The binder covered a largely helical face of bacterial acyl carrier protein, where a strip of leucine, valine and methionine side chains lay among aspartates and glutamates. All structures and effects on binding described here came from computational predictions of the complex, not from measurement.

Target sequence: MDNQEIQNQVFAIISEKLDKKVSEISEKLNKNVSEISLMNDLGADSLDSVELVMGLEEKFDISIEDEKVEELKTIGDIVSYISANITTKG

Starting minibinder, 67 residues: PPPSPSAEAIRQIVELAGNVGERYPELRDEAFGAVGRVLARPGLDDRQARTAFIRAVMEILRRHRAQ

A model of the two together, with the target as the first chain:
Amino acid sequence: MDNQEIQNQVFAIISEKLDKKVSEISEKLNKNVSEISLMNDLGADSLDSVELVMGLEEKFDISIEDEKVEELKTIGDIVSYISANITTKG
Amino acid sequence: PPPSPSAEAIRQIVELAGNVGERYPELRDEAFGAVGRVLARPGLDDRQARTAFIRAVMEILRRHRAQ
């Protein structure tokens, strides 16, 4: 699975969990999508972040370490983490 | 004596627990019980305490979703 496909799936999950259209927010903020902050730009609270991580684990069939949850603050952080961890899944 | 989490780390943990209780009122007591258990553990610094609580919340939510 390449990074573009991962990014598309991450967008879908984030949009669904936060009830937001990430691409429209990116355009309105004049920001690269990877720089969009879950809390600052999309209005996610701390529980939204936890639930998003759980949804990502289910979608990609991976395990996200508890220590990483608070480190995944932007869409770019999420895509990078998933890319690295999908390649190690057997 | 072992270190304890800072006031800011405790506030962040309590905030997450409060968000759980607000979104899932039936889980409020369990979420705040988990706060107490995490903060009672000796030797946790801020990051360890936040990580332990995040884990506890994920476990609570996973059980809730399986029902």
């Amino acid at each position: 699975m390449d990074n573009q496909e991962i990014q598309n799936q991450v967008f879908a999950i984030i949009s669904e969990k936060l009830d937001k259209k990430v691409s429209e927010i990116s355009e309105k903020l004049n920001k690269n999508v990877s720089e969009i902050s879950l809390m600052n730009d999309l209005g996610a609270d701390s529980l939204d972040s936890v639930e998003l991580v759980m949804g990502l684990e289910e979608k990609f069939d991976i395990s996200i370490e508890d220590e990483k949850v608070e480190e995944l603050k932007t869409i770019g952080d999420i895509v990078s983490y998933i890319s690295a961890n999908i390649t190690t899944k057997g | 004596p072992p270190p304890s989490p800072s006031a800011e780390a405790i506030r962040q943990i309590v905030e997450l627990a409060g968000n759980v209780g607000e979104r899932y009122p039936e889980l409020r007591d369990e979420a705040f019980g988990a706060v107490g258990r995490v903060l009672a553990r000796p030797g946790l610094d801020d990051r360890q305490a936040r990580t332990a609580f995040i884990r506890a919340v994920m476990e609570i939510l996973r059980r809730h979703r399986a029902q």

The binder's first helix lay against target Ser46 and Leu47, while its third reached from target Met54 across to the acidic stretch around target Asp66 and Glu70. Each mutant was made from the best design up to that point, called the parent sequence. Residues belong to the binder unless marked as the target's.

## Mutant 1

Together, Tyr24Leu, Arg47Val and Arg65Lys were predicted to weaken binding. In the loop after helix 1, Tyr24 had rested on target Leu47 and Glu51 and hydrogen-bonded to the latter, while Arg47 in helix 3 had paired with target Glu71. Neither replacement kept a lasting contact. Near the C-terminus, Lys65 exchanged the arginine's contacts with target Glu51 and Met54 for a salt bridge to target Glu58. Any of these changes could have contributed.

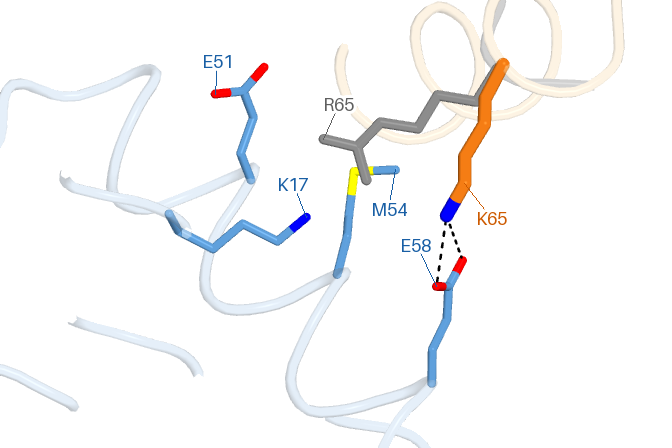
Arg65Lys, with the old side chain in gray, the new one in orange, and target Lys17, Glu51, Met54 and Glu58 in blue. Each close-up shows one of several predicted models, with close polar atoms joined by dashes; only those that persist from model to model count as bonds in the text.

## Mutant 2

Leu16Ile, in helix 1, was predicted to be harmful. Leucine had fitted against target Ser46, Leu47 and Val50, whereas isoleucine reached only the serine. The two side chains are isomers, so shape was the likely cause: branching nearer the backbone apparently left the target's nonpolar strip less well covered.

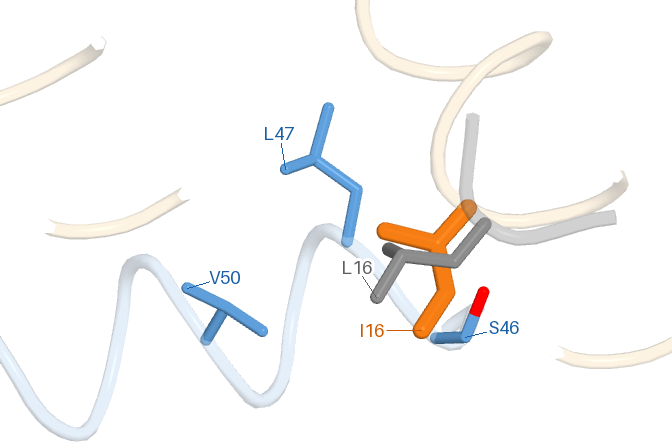
Leu16Ile beside target Ser46, Leu47 and Val50.

## Mutant 3

The combination of Glu15Arg, Leu16Ile and Arg65Leu was predicted to weaken binding greatly. Glu15 had only grazed target Ser46, but Leu16 had covered the nonpolar strip and Arg65 had paired with target Glu51. The mutant could not be placed reliably on the target, so its contacts were unknown. The other mutations presumably compounded the cost of Ile16.

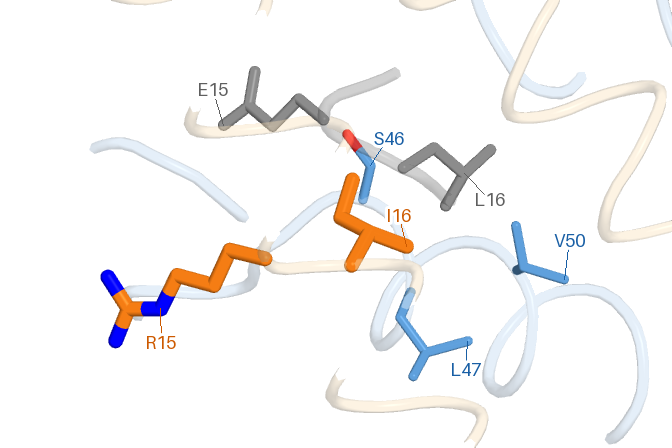
Leu16Ile and Glu15Arg with target Ser46, Leu47 and Val50.

## Mutant 4

Ile54Thr was predicted to be harmless, but offered no gain and was not kept. From helix 3, isoleucine had touched target Val69 and Glu70; threonine retained only the valine. Its methyl group may have preserved enough of the packing to make a smaller, more polar residue acceptable.

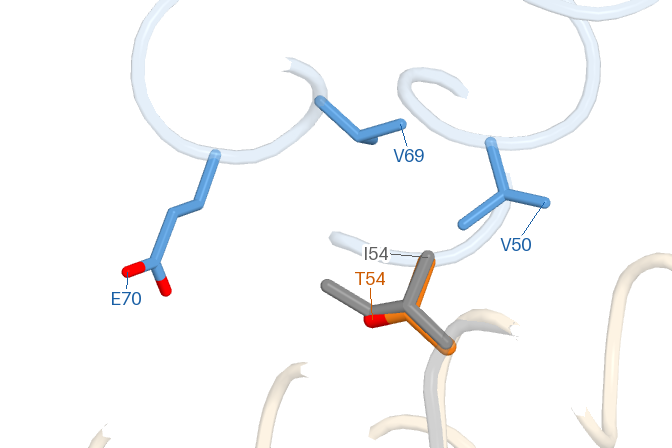
Ile54Thr near target Val50, Val69 and Glu70.

## Mutant 5

With Leu16Ile, Arg23Phe and Arg50Tyr, predicted binding weakened sharply, and no dependable model of the complex emerged. In the parent sequence, Arg23 of helix 1 had formed salt bridges with target Asp45, Asp48 and Glu51, and Arg50 of helix 3 with target Glu70. Neutral rings cannot supply such pairing, which plausibly added to the known penalty of Ile16.

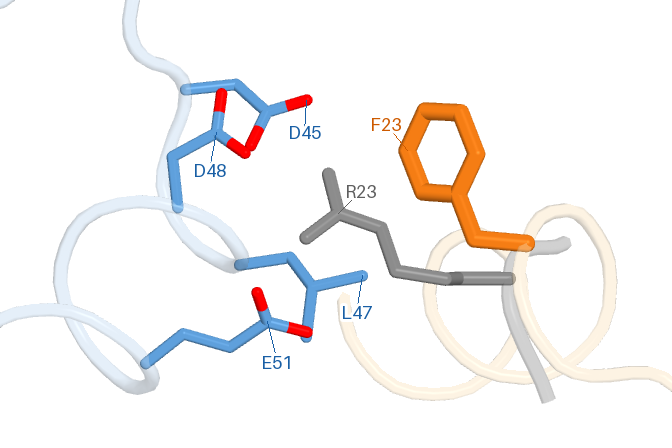
Arg23Phe among target Asp45, Leu47, Asp48 and Glu51.

## Mutant 6

Pro1Ser was predicted to strengthen binding and entered the parent sequence. Neither proline nor serine made a persistent contact with the target from the tip of the N-terminal loop. The mutation replaced a rigid ring with a small polar side chain, but the contacts did not explain the gain.

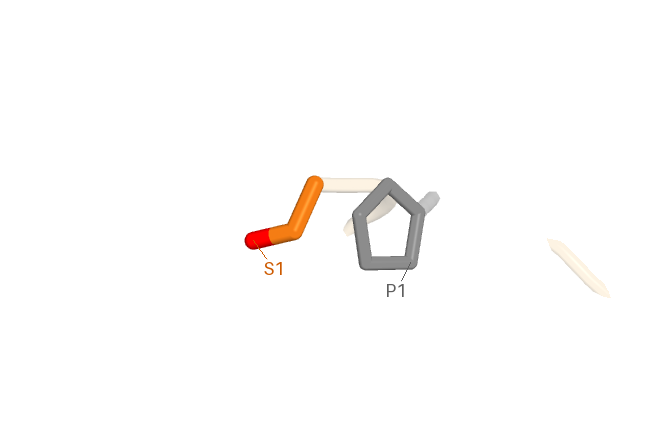
Pro1Ser, with no target residue near enough to be shown.

## Mutant 7

Asn19His, Tyr24Glu and Arg50His were jointly predicted to be very harmful. In helix 1, His19 stayed against target Leu47 but lacked the asparagine's hydrogen bond to target Ser46. Glu24 lost the tyrosine's contacts and brought negative charge toward an acidic surface. His50 replaced the salt bridge to target Glu70 with hydrogen bonds to that residue and target Ser46.

Other contacts shifted too, with target Val50 passing from Leu16 to Ile54. The damage could not be assigned to one mutation.

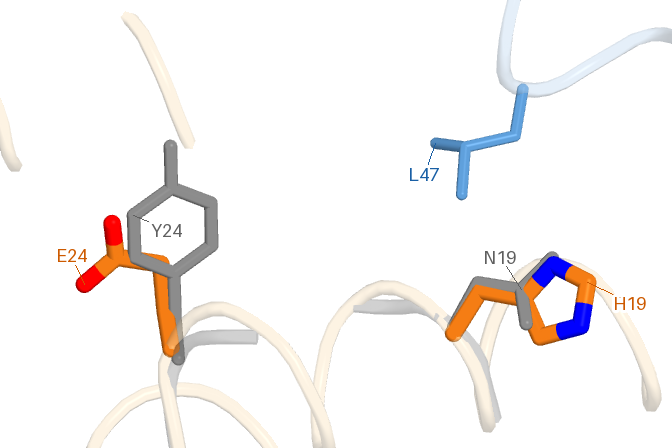
Asn19His and Tyr24Glu near target Leu47, with the old binder superimposed on the new pose.

## Mutant 8

Pro3Tyr, Val14Tyr and Arg47Ser were predicted to be helpful as a group, and all were carried forward. Positions 3, in the N-terminal loop, and 14, in helix 1, had no stable contact with the target before or after. Ser47 gave up the arginine's salt bridge to target Glu71 and its hydrogen bond to the backbone of target Glu67. No new contact accounted for the improvement, although an effect on the binder's own fold was possible.

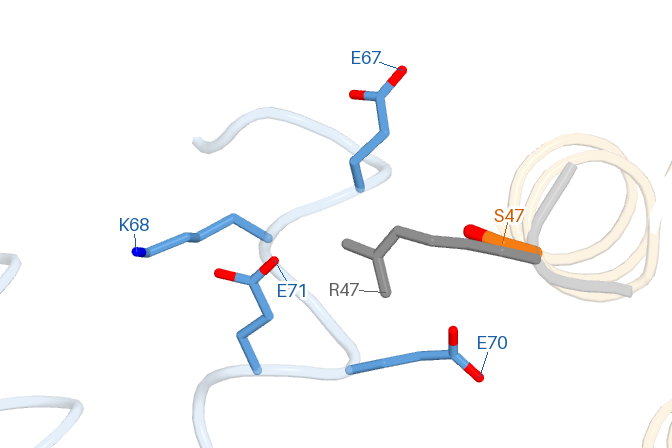
Arg47Ser opposite target Glu67, Lys68, Glu70 and Glu71.

## Mutant 9

Leu16Glu greatly weakened predicted binding. Glutamate hydrogen-bonded to target Ser46 but abandoned the leucine's packing against target Leu47 and Val50. Nearby, Asn19 lost its contacts and Arg23 parted from target Asp45; new salt bridges from Arg55 and Arg62 did not compensate. A carboxylate was probably ill suited to a nonpolar patch bordered by acids, where it would have to shed water while facing like charges.

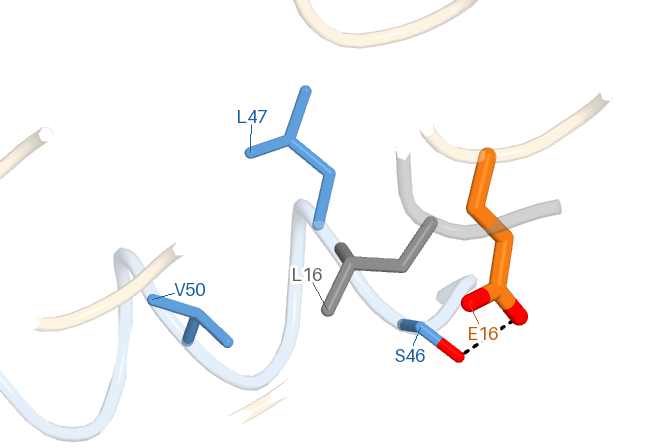
Leu16Glu against target Ser46, Leu47 and Val50.

## Mutant 10

For Leu16Ala, Asn19Tyr and Leu61Met, the prediction was much weaker binding, with no trustworthy arrangement of the complex. Alanine removed most of the side chain that had covered target Leu47 and Val50, and tyrosine replaced the amide bonded to target Ser46. Methionine took the place of a helix 3 leucine that had leaned on target Met54. Earlier mutants made position 16 a suspect, though its effect was not isolated here.

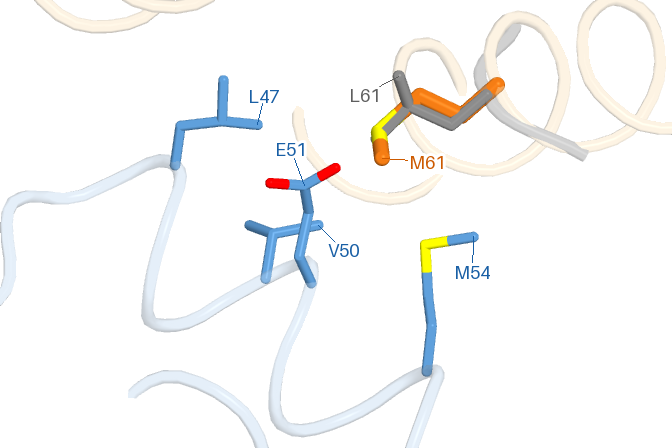
Leu61Met with target Leu47, Val50, Glu51 and Met54, the mutant superimposed on the earlier design's pose.

## Mutant 11

The reversion Ser47Arg was predicted to be neutral, so serine stayed. Arginine regained the salt bridge to target Glu71 and the hydrogen bond to the backbone of target Glu67, and Arg65 paired with target Glu51. These bonds apparently added little, perhaps because water competes well for exposed charges. The result also suggested that the gain in mutant 8 came from one or both tyrosines.

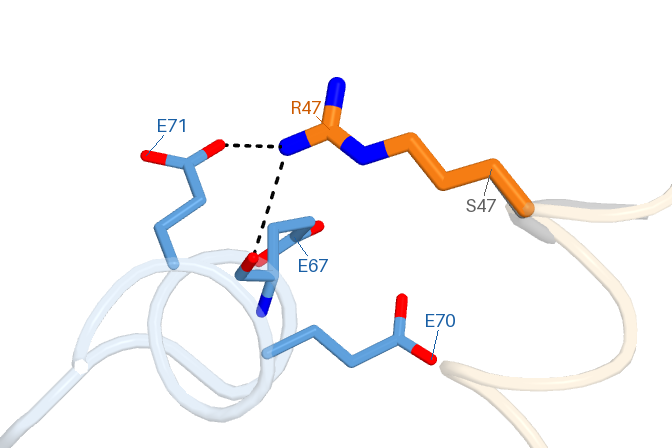
Ser47Arg facing target Glu67, Glu70 and Glu71.

## Mutant 12

On its own, Tyr24Thr was predicted to weaken binding. The tyrosine's packing against target Leu47 and Glu51 disappeared, along with its hydrogen bond to that glutamate. Threonine also carries a hydroxyl, but was probably too short to deliver it from the loop to the target.

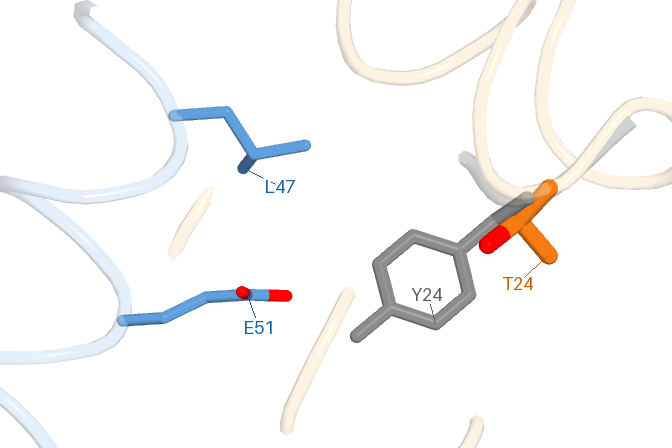
Tyr24Thr beside target Leu47 and Glu51.

## Mutant 13

Val20Leu left predicted binding about the same and was not adopted. Both side chains met target Leu47 from helix 1, but in the mutant Tyr24 no longer did. The larger residue may simply have redistributed the packing around that target leucine.

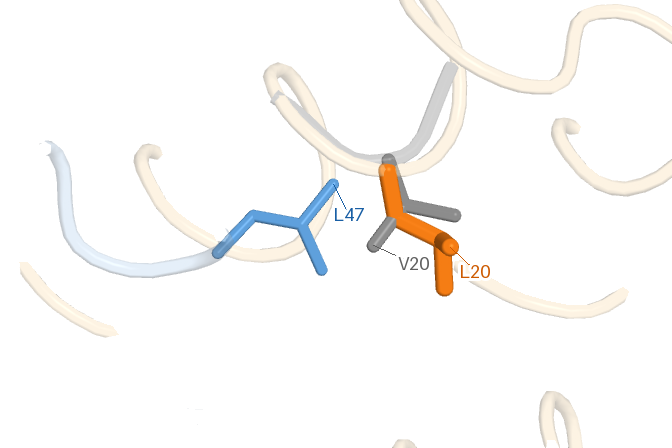
Val20Leu next to target Leu47.

## Mutant 14

Tyr24Phe, Arg50Ala and Arg65Phe were predicted to be harmful in combination. Phe24 kept a ring on target Leu47 but, lacking the hydroxyl, lost its hold on target Glu51. Ala50 scarcely reached target Glu70, the arginine's former partner. Phe65 only brushed target Met54, whereas Arg65 had paired with target Glu58. Each mutation removed a polar bond to a glutamate, so their shares of the loss remained unclear.

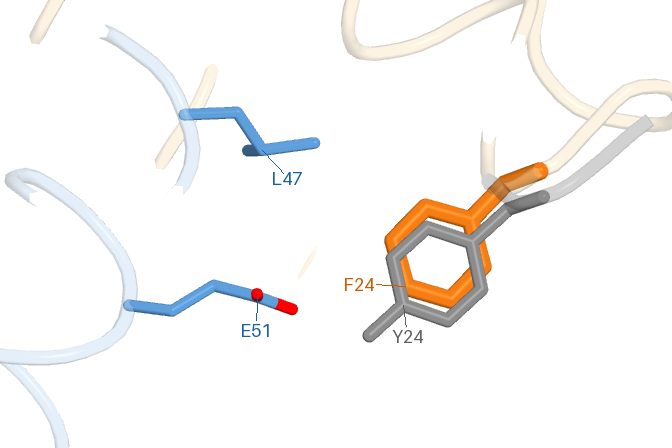
Tyr24Phe with target Leu47 and Glu51.

## Mutant 15

Glu59Gln, in helix 3, was predicted to be harmless, and the parent sequence stood. Neither residue engaged the target consistently, although Arg65 settled against target Met54 in the mutant. Removing a negative charge outside the contact area seemed to bring no benefit, even with so acidic a partner.

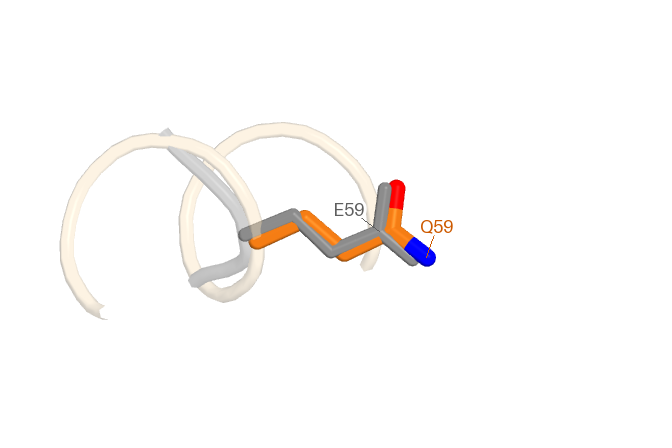
Glu59Gln, with no target residue close enough to appear.

## Mutant 16

Ser1Pro, which restored the original N-terminus, was predicted to weaken binding, and Ser1 was retained. Position 1 again made no lasting contact, and the one change elsewhere was added packing of Arg65 on target Met54. The result agreed with mutant 6 and was equally unexplained by the interface.

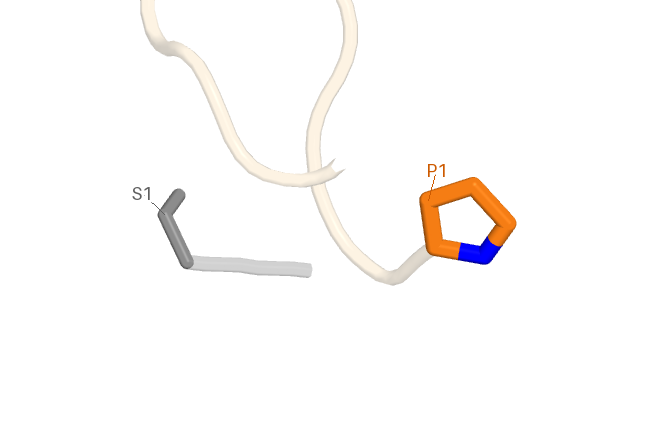
Ser1Pro, with the old binder overlaid on the new pose and no target residue within drawing range.

## Mutant 17

Introducing Asn19Phe, Arg50Trp and Val57Leu was predicted to do severe harm. Phe19 lay against target Asp45 and Leu47 without the hydrogen bond to target Ser46. Trp50 touched that serine and hydrogen-bonded to target Glu70, but the salt bridge was gone. In helix 3, Leu57 lost the valine's faint contact with target Leu47 and Val50.

Leu16, Tyr24 and Ile54 each lost some packing as well, suggesting that the added bulk disturbed the fit across the interface.

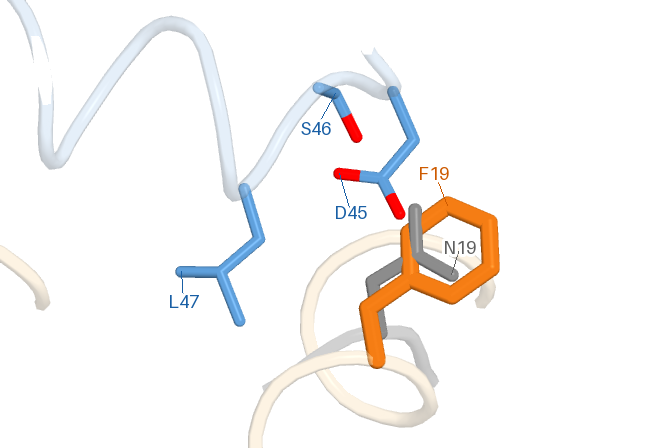
Asn19Phe near target Asp45, Ser46 and Leu47.

## Mutant 18

Met58Arg was predicted to strengthen binding and was taken into the parent sequence. From helix 3, methionine had rested on target Val50, Val53 and Met54. Arginine packed against target Val50, Met54 and Val69, formed salt bridges with target Glu57 and Asp66, and hydrogen-bonded to the backbone of target Ile64. Meanwhile, Arg62 lost its pairing with target Glu57.

Arginine probably suited this boundary because its hydrocarbon stem could cover the nonpolar strip while its charged tip reached the acids beyond.

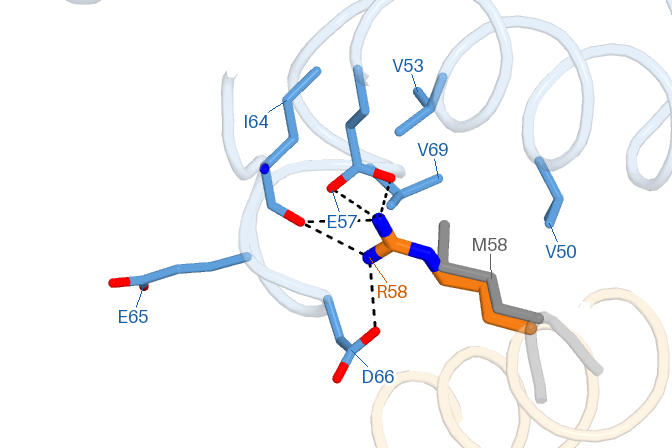
Met58Arg among target Val50, Val53, Glu57, Ile64, Asp66 and Val69.

## Mutant 19

Arg23Lys was predicted to be harmless, though it was not carried forward. Lysine kept the packing on target Leu47 and the salt bridge to target Glu51, but not the bridges to target Asp45 and Asp48. A long, positively charged side chain appeared sufficient without the arginine's full network.

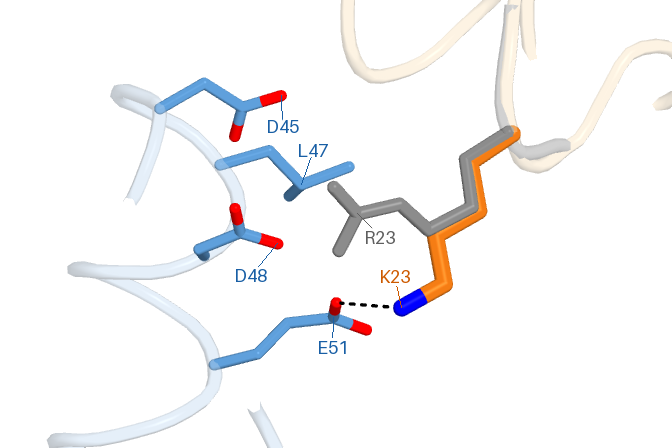
Arg23Lys with target Asp45, Leu47, Asp48 and Glu51.

## The resulting design

The best design was mutant 18, which carried Pro1Ser, Pro3Tyr, Val14Tyr, Arg47Ser and Met58Arg. It was predicted to bind far better than the starting sequence, and its interface was modelled with confidence.

Final sequence: SPYSPSAEAIRQIYELAGNVGERYPELRDEAFGAVGRVLARPGLDDSQARTAFIRAVREILRRHRAQ

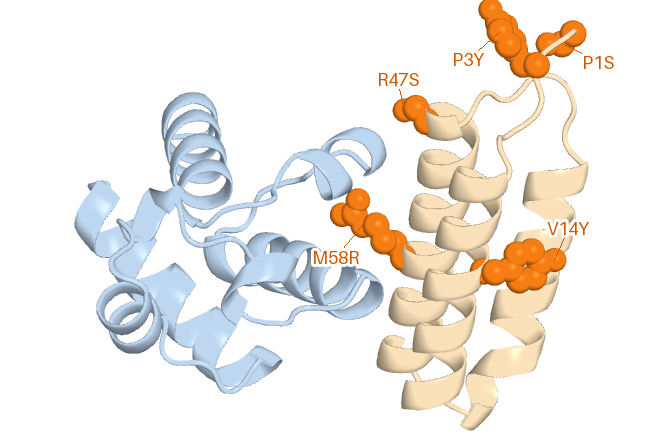
The final complex, with the target in pale blue, the binder in pale orange, and side chains changed from the start as orange spheres.

## What the predictions favored

The predictions favored close packing on the target's nonpolar strip, flanked by positive charges and hydrogen-bond donors. The clearest preferences were leucine at position 16 against target Leu47 and Val50, tyrosine at 24 reaching target Glu51, and arginine at 58 spanning nonpolar and acidic surface. Position 23 accepted arginine or lysine, 20 valine or leucine, and 54 isoleucine or threonine.

Asn19 and Arg50 seemed worth keeping for their bonds to target Ser46 and Glu70, although they, like Leu61, were changed only alongside other residues. Thr51 and Arg55 met target Asp66 but went untested, and the salt bridge from position 47 was dispensable. Away from the interface, serine was preferred at position 1, as was probably tyrosine at 3 or 14.

The predictions argued against isoleucine or negative charge at 16 and a short side chain at 24. Less directly, they also argued against combinations that put bulky rings at 19 and 50 or removed the positive charges facing the target's acidic rim.